Researcher: The surface this nanobody covers is a mostly helical patch, mixing charged and small nonpolar side chains, on a DUF4168 domain-containing protein from Polaribacter.

The target sequence is: MKKVVLLVFIVLISLSTYSQKRFETAAKTTVEKMQKVISISEAEAEAIYKVELNSNKKRAEVRKENAGNKTEIQALMKEINQDKFQEIRKIIGKKKFQEWSSFLKEERSKK

The starting binder is: DVQLVESGGGLVQPGGSLRLSCAASESISSDDYMAWYRQGPGEQRELVAVINGDGSAGYADSVKGRFTISRDNAKNMVYLLMSNLRPEDTAVYYCNRLPGGPWGQGTQVTVSS

Predicted structure:
């Protein structure tokens, strides 16, 4: 009985750690992509990483908390993405943000 | 919303040093990133330093090696130690949390002979 409880606890800790690593990796990947496209400082890279990580976590929470409500999920995702882009624009300024946005638009058109 | 009050600005000669303080109205979580921005005359606000929850810091190229950001979560304080100040460091300096909250009044730093 105690061994089974310990095993369940270890599995739950491992799953939580795996989810955190996925969010961190996704945020790092986005920052690395930005660094290749526009000139961003060390401070800007760190700040963007935090914004991306927070956004990734918020999106996951929204899906979990609103399972089965597709319309509500879609509205909340739009708000999360808008907030993210507003924060990034504040961090890197209008000019760099326009450069990044233009790259993303061009990338989507090549699909 | 967390209210942030900046202080410690002033008039200093080139090559001088100044320590800015940022007091938060609420507890600063170890998960929060804290940042200093500055806005010079007629310029847009720019990020100069950021510190994450574990104390790792990042800087703008223009201040790297001269400025040091630090935090004291027990006191709800964030600091910016500015050394070897230059006239182009003249600006209003603002503290902010990431993701951001409203801007405070900032603190004026003037570097002039």
């Amino acid at each position: 009985m105690k061994k089974v409880v310990l095993l369940v606890f270890i599995v739950l800790i491992s799953l939580s750690t795996y989810s955190q690593k996925r969010f961190e990796t996704a945020a790092k990947t986005t920052v690395e992509k930005m660094q290749k496209v526009i000139s961003i400082s060390e401070a800007e890279a760190e700040a963007i990483y935090k914004v991306e990580l927070n956004s990734n976590k918020k999106r996951a929470e929204v899906r979990k908390e609103n399972a089965g409500n597709k319309t509500e999920i879609q509205a909340l995702m739009k708000e999360i993405n808008q907030d993210k882009f507003q924060e990034i624009r504040k961090i890197i300024g209008k000019k760099k943000f326009q450069e990044w946005s233009s790259f993303l638009k061009e990338e989507r058109s090549k699909k | 919303d967390v209210q942030l009050v900046e202080s410690g600005g002033g008039l200093v000669q080139p090559g001088g040093s100044l320590r800015l303080s940022c007091a938060a109205s609420e507890s600063i979580s170890s998960d929060d990133y804290m940042a200093w921005y500055r806005q010079g005359p007629g310029e847009q606000r720019e990020l100069v330093a950021v510190i994450n929850g574990d104390g790792s810091a990042g800087y703008a190229d223009s201040v790297k090696g001269r400025f040091t950001i630090s935090r004291d979560n027990a006191k709800n304080m964030v600091y910016l130690l500015m050394s070897n100040l230059r006239p182009e460091d003249t600006a209003v300096y603002y503290c902010n949390r990431l993701p951001g909250g409203p801007w405070g009044q900032g603190t004026q730093v003037t570097v002039s002979s």

How does the binder sit there?

Modeller: All structures and binding effects here are predictions, and none is measured. Numbering runs sequentially along each chain, not by an antibody scheme. The binder's CDR1 meets target K50, CDR2 lies along E42, A43 and E46, and CDR3 reaches A47, E87 and I91. From the framework, L47 rests against target A43 and E44, K64 forms a salt bridge with E42, and W103 leans on K90. Each round is compared with the parent sequence, the best design so far.

Researcher: Take Y to P at position 59, in CDR2. The tyrosine's backbone hydrogen-bonds to target E42 and to the backbone of A43. What happens?

Modeller: Predicted affinity is much lower. Proline only grazes A43, and both bonds are gone. It has no amide hydrogen and restricts the chain, which probably spoils the backbone pairing.

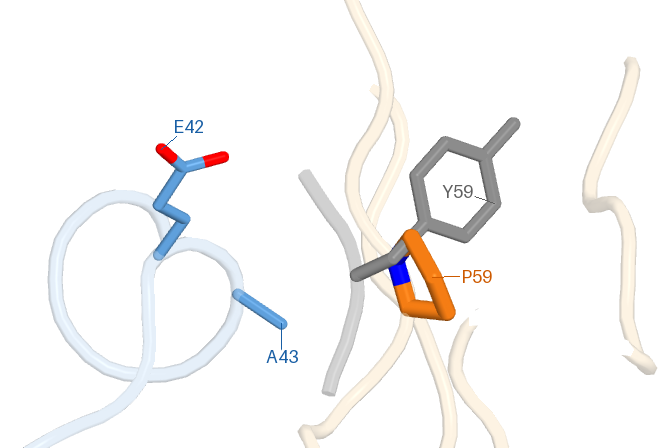
Y to P at binder position 59 beside target E42 and A43, with the old side chain gray, the new one orange and target residues blue. In every panel, a dashed line is a polar contact in that particular model; only those that persist from model to model count as bonds in the text.

Researcher: What about L to F at position 98, in CDR3, where leucine lies against target A47 and I91?

Modeller: That is predicted to be damaging. Phenylalanine keeps both partners and adds K50 and V51, but binder W103 loses target K90. The ring may be too bulky to fit without shifting its neighbours.

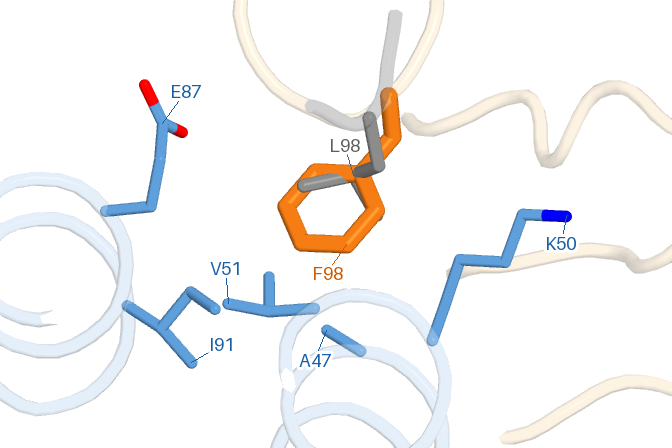
L to F at position 98, with target A47, K50, V51, E87 and I91.

Researcher: Binder N52, in CDR2, has no consistent target contact. How does N to L at position 52 fare?

Modeller: Predicted affinity is lower. The binder takes a different pose, with the leucine against target I91. A greasy side chain here may favor a competing arrangement.

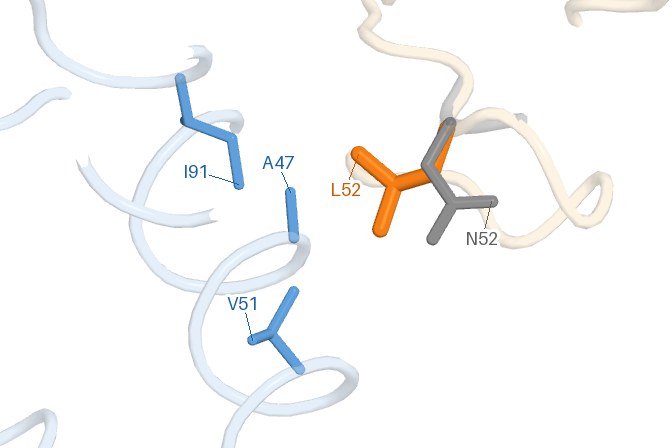
N to L at position 52, overlaid in the variant's pose, with target A47, V51 and I91.

Researcher: In CDR1, Y33 rests against target K50. What does Y to N at position 33 do?

Modeller: It is predicted to be severely damaging. No reliable binding arrangement emerges, so there are no new contacts to read. A short polar amide probably cannot replace a ring lying along lysine's hydrocarbon stem.

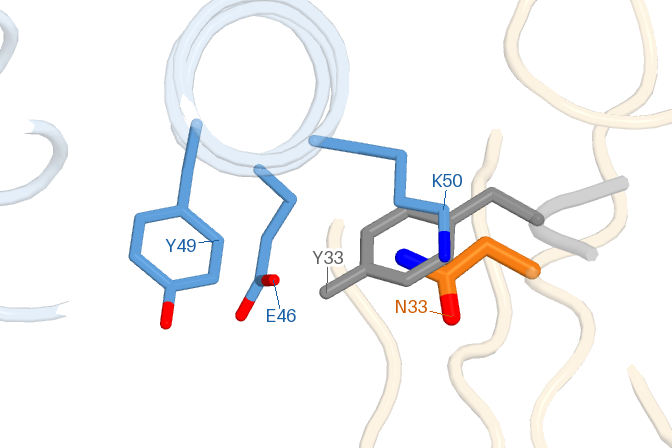
Y to N at position 33, with target E46, Y49 and K50.

Researcher: And Y to A at position 33, removing that same ring from target K50?

Modeller: Predicted affinity falls, though less steeply. Alanine hardly reaches K50, while binder N52 gains a hydrogen bond to target E46. Both substitutions suggest that the ring's broad surface matters, but the contacts do not explain why asparagine costs more.

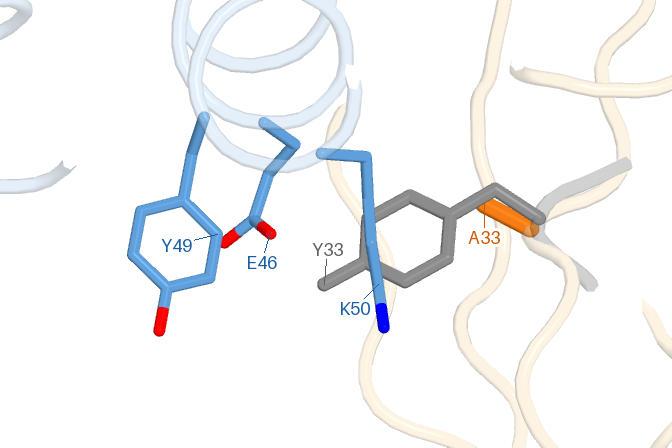
Y to A at position 33, with target E46, Y49 and K50.

Researcher: Then comes P to F at position 99, in CDR3. The proline touches target E87.

Modeller: This is predicted to be advantageous, and it becomes the parent sequence. Phenylalanine contacts target N54, D83 and E87, and its backbone hydrogen-bonds to E87. The likely benefit is a ring that spans two helical stretches, plus a backbone amide hydrogen that proline lacks. Other contacts rearrange: binder N52 bonds to target E46, Y33 moves from K50 to A47, L98 does the reverse, and D31 loses its backbone bond to K50.

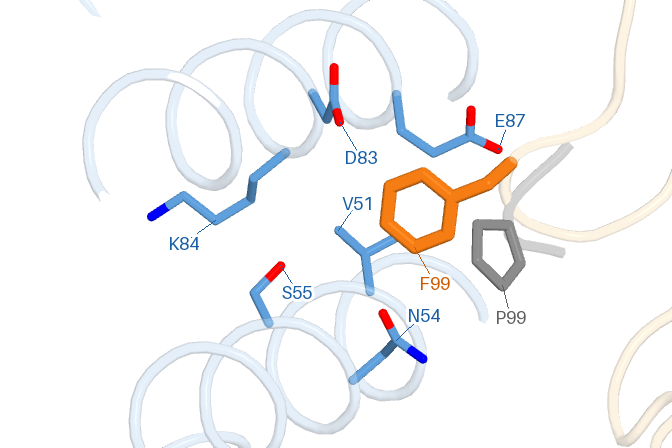
P to F at position 99, with target V51, N54, S55, D83, K84 and E87.

Researcher: In this parent, binder N52 hydrogen-bonds to target E46 and lies against E46 and K50. What does N to L at position 52 do now?

Modeller: Here predicted affinity is far lower, and the binder finds no convincing placement. Leucine cannot supply that hydrogen bond and presumably sits poorly between two charged residues.

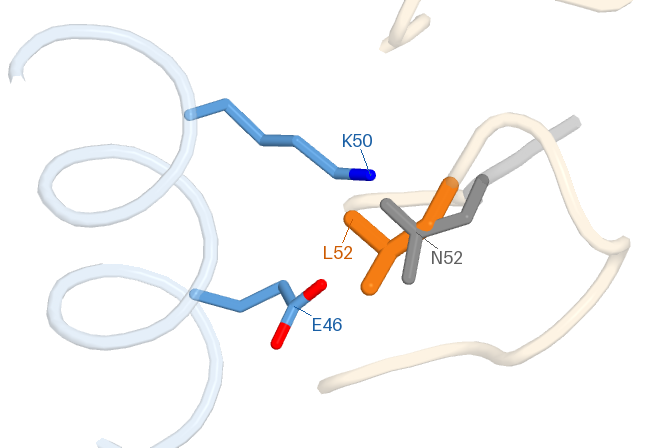
N to L at position 52, overlaid in the parent's pose, with target E46 and K50.

Researcher: How about F to Y at position 99, where the ring contacts target N54, D83 and E87?

Modeller: It is predicted to be tolerated, with no clear gain, so phenylalanine stays. Tyrosine keeps D83, E87 and the backbone bond, and trades the N54 contact for a hydrogen bond to target S55. That bond may merely repay the cost of taking the hydroxyl out of water.

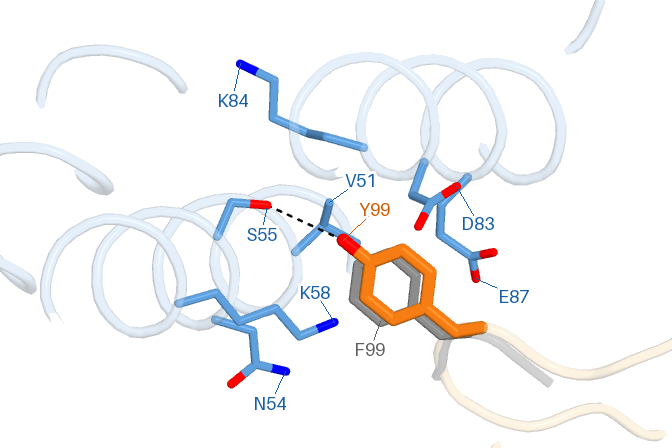
F to Y at position 99, with nearby target residues including N54, S55, D83 and E87.

Researcher: Binder A57, in CDR2, makes no lasting contact with the target. What comes of A to L at position 57?

Modeller: Predicted affinity is essentially unchanged, and the parent keeps alanine. Leucine finds no regular partner either, so its extra surface apparently goes unused.

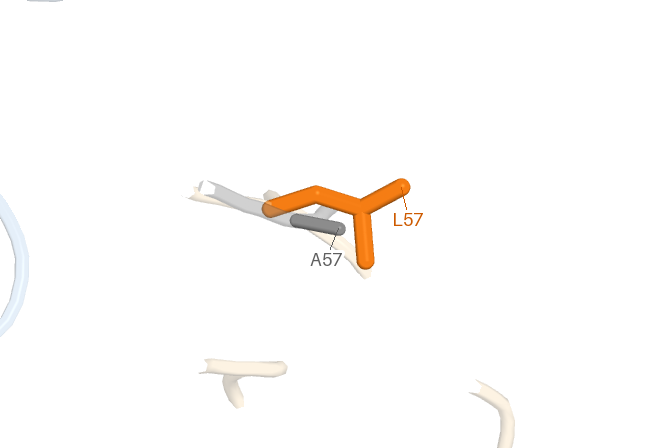
A to L at position 57, with no target residue close enough to be drawn.

Researcher: Next door is G to Y at position 58. The glycine only brushes target E42 and A43.

Modeller: The substitution is predicted to be damaging. Tyrosine presses against E42, A43 and E46. Binder Y33 shifts from target A47 to E46 and K50, taking a hydrogen bond to E46 as N52 loses its own, and F99 leaves D83. The added bulk seems to nudge the whole interface.

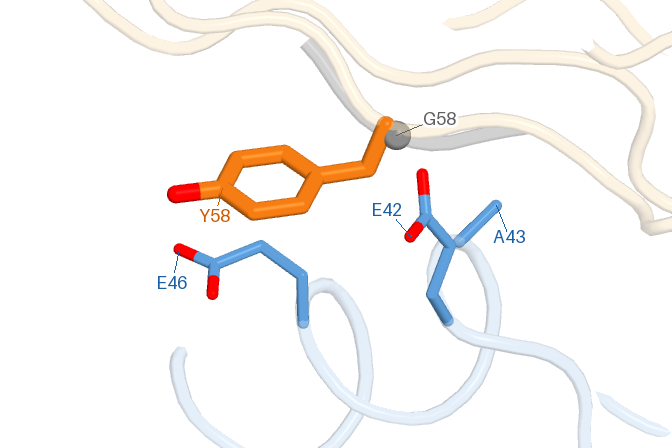
G to Y at position 58, with target E42, A43 and E46.

Researcher: Binder V50, also in CDR2, sits against target A43 and E46. What about V to A at position 50?

Modeller: Predicted affinity goes down. Alanine holds neither contact, although binder L98 picks up target E87 and F99 picks up V51. Valine's branches probably fill space beside the helix that a single methyl leaves empty.

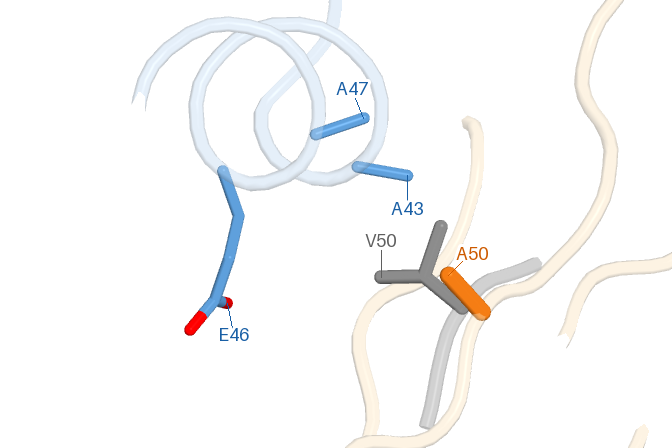
V to A at position 50, with target A43, E46 and A47.

Researcher: In CDR1, D32 makes only glancing contact with target K50. How does D to W at position 32 turn out?

Modeller: Predicted affinity drops sharply, and no dependable complex appears. Tryptophan removes a negative charge near the lysine and adds much bulk, and either could be responsible.

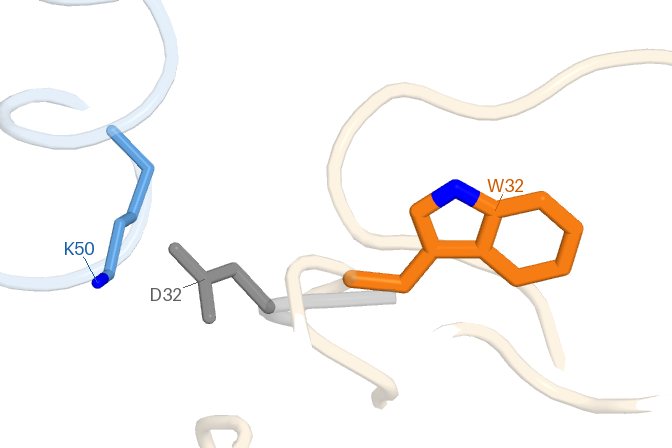
D to W at position 32, overlaid in the parent's pose, with target K50.

Researcher: And D to E at position 32, which keeps the charge beside target K50?

Modeller: That too is predicted to be very damaging, again without a trustworthy pose. Charge alone is therefore not enough. The short aspartate may help shape CDR1, though its faint target contact cannot establish that.

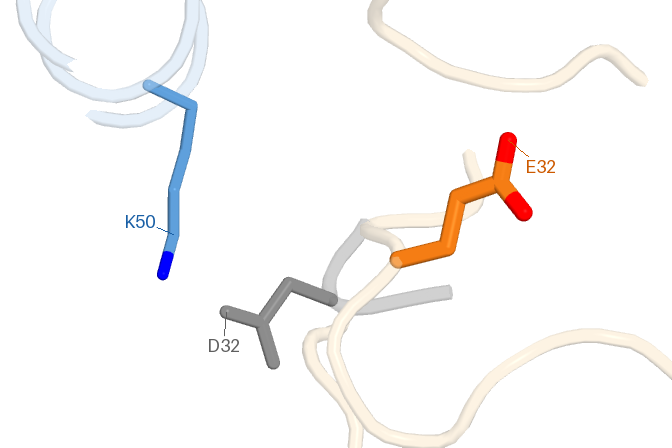
D to E at position 32, overlaid in the parent's pose, with target K50.

Researcher: What about N to Y at position 52, replacing the asparagine that bonds to target E46 and touches K50?

Modeller: Predicted affinity is much lower. Tyrosine still touches both but makes no hydrogen bond. Binder V50 loses target A43, and Y59 loses both backbone bonds, despite added CDR3 contacts with E87 and V51. The ring probably levers CDR2 away. Together with leucine, it suggests that this position suits a small polar residue.

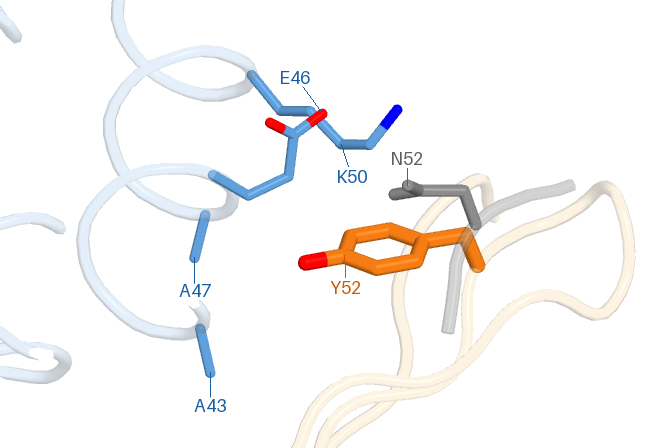
N to Y at position 52, with target A43, E46, A47 and K50.

Researcher: Consider D to F at position 32, where the aspartate skims target K50.

Modeller: A large loss of affinity is predicted, with no well-defined placement. All three replacements are larger than aspartate, so a need for its particular size and geometry is a plausible reading.

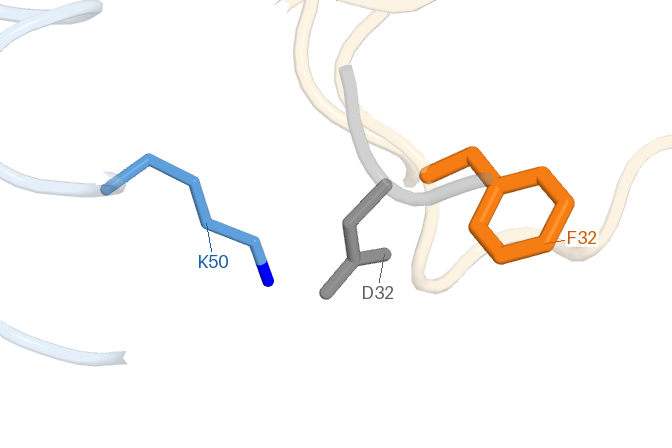
D to F at position 32, overlaid in the parent's pose, with target K50.

Researcher: In the current parent, binder L98 contacts target K50 and V51. What does L to V at position 98 do?

Modeller: Predicted affinity is higher, and valine joins F99 in the parent sequence. It nestles against target A47 and K50. Binder D31 regains its backbone bond to K50, and Y33 moves from A47 to E46 and K50, while N52 gives up its bond to E46. The smaller side chain probably lets CDR1 settle, which fits the earlier cost of phenylalanine here.

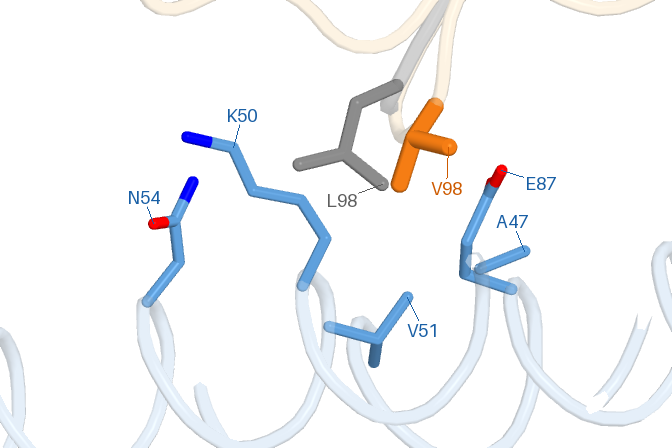
L to V at position 98, with target A47, K50, V51, N54 and E87.

Researcher: What about G to L at position 58? The glycine now lightly touches target E42, A43 and E46.

Modeller: It is predicted to be damaging. Leucine contacts all three more fully, and binder Y33 gains a hydrogen bond to E46. However, Y59 loses both backbone bonds and G100 loses one to target K90. As with tyrosine, a large side chain here seems to disturb contacts elsewhere.

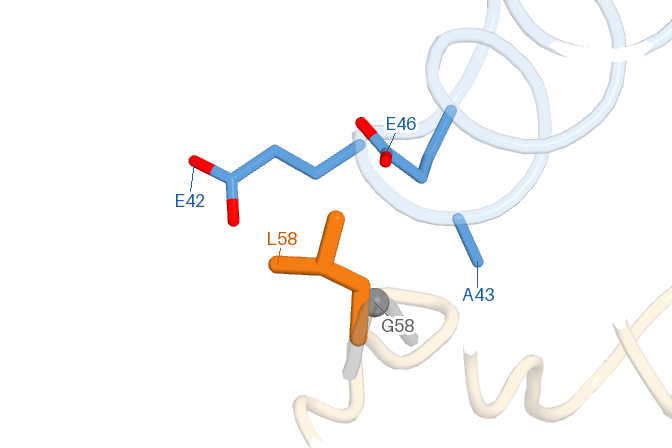
G to L at position 58, with target E42, A43 and E46.

Researcher: Which design is best overall?

Modeller: It carries P to F at position 99 and L to V at position 98. Its predicted affinity is higher than the starting binder's, and its interface is modelled with confidence.

Its sequence is: DVQLVESGGGLVQPGGSLRLSCAASESISSDDYMAWYRQGPGEQRELVAVINGDGSAGYADSVKGRFTISRDNAKNMVYLLMSNLRPEDTAVYYCNRVFGGPWGQGTQVTVSS

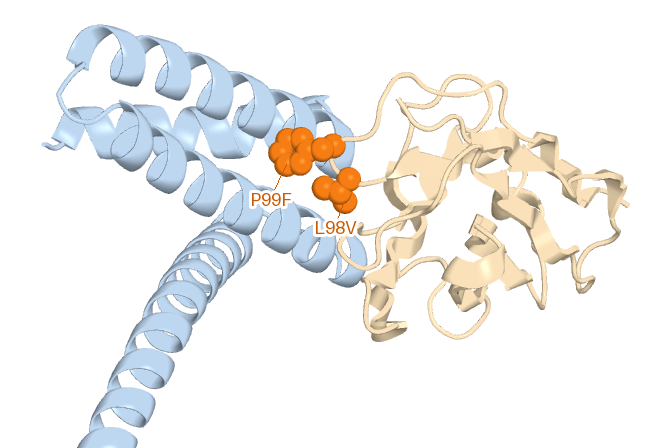
The whole final complex, with the target pale blue, the binder pale orange and the changed side chains as orange spheres.

Researcher: So what does this target want from a binder?

Modeller: In CDR3, the predictions favor a compact nonpolar residue at 98, against target A47 and K50, followed by an aromatic ring at 99. In the final design that ring meets target V51, D83, K84 and E87, with a backbone bond to E87. In CDR1, they favor tyrosine at 33, against target E46 and K50, and aspartate specifically at 32. In CDR2, they favor valine at 50, a small polar asparagine at 52, glycine at 58, and a backbone at 59 able to bond with target E42 and A43. Binder D31, L47, K64, G100 and W103 also make contacts, but their preferences are untested.

The predictions argue against proline at 59, against shrinking 33 or 50, and against enlarging 32, 52, 58 or 98. Extra bulk is favored where it reaches new surface, as at 99, and disfavored where it appears to unseat the contacts around it.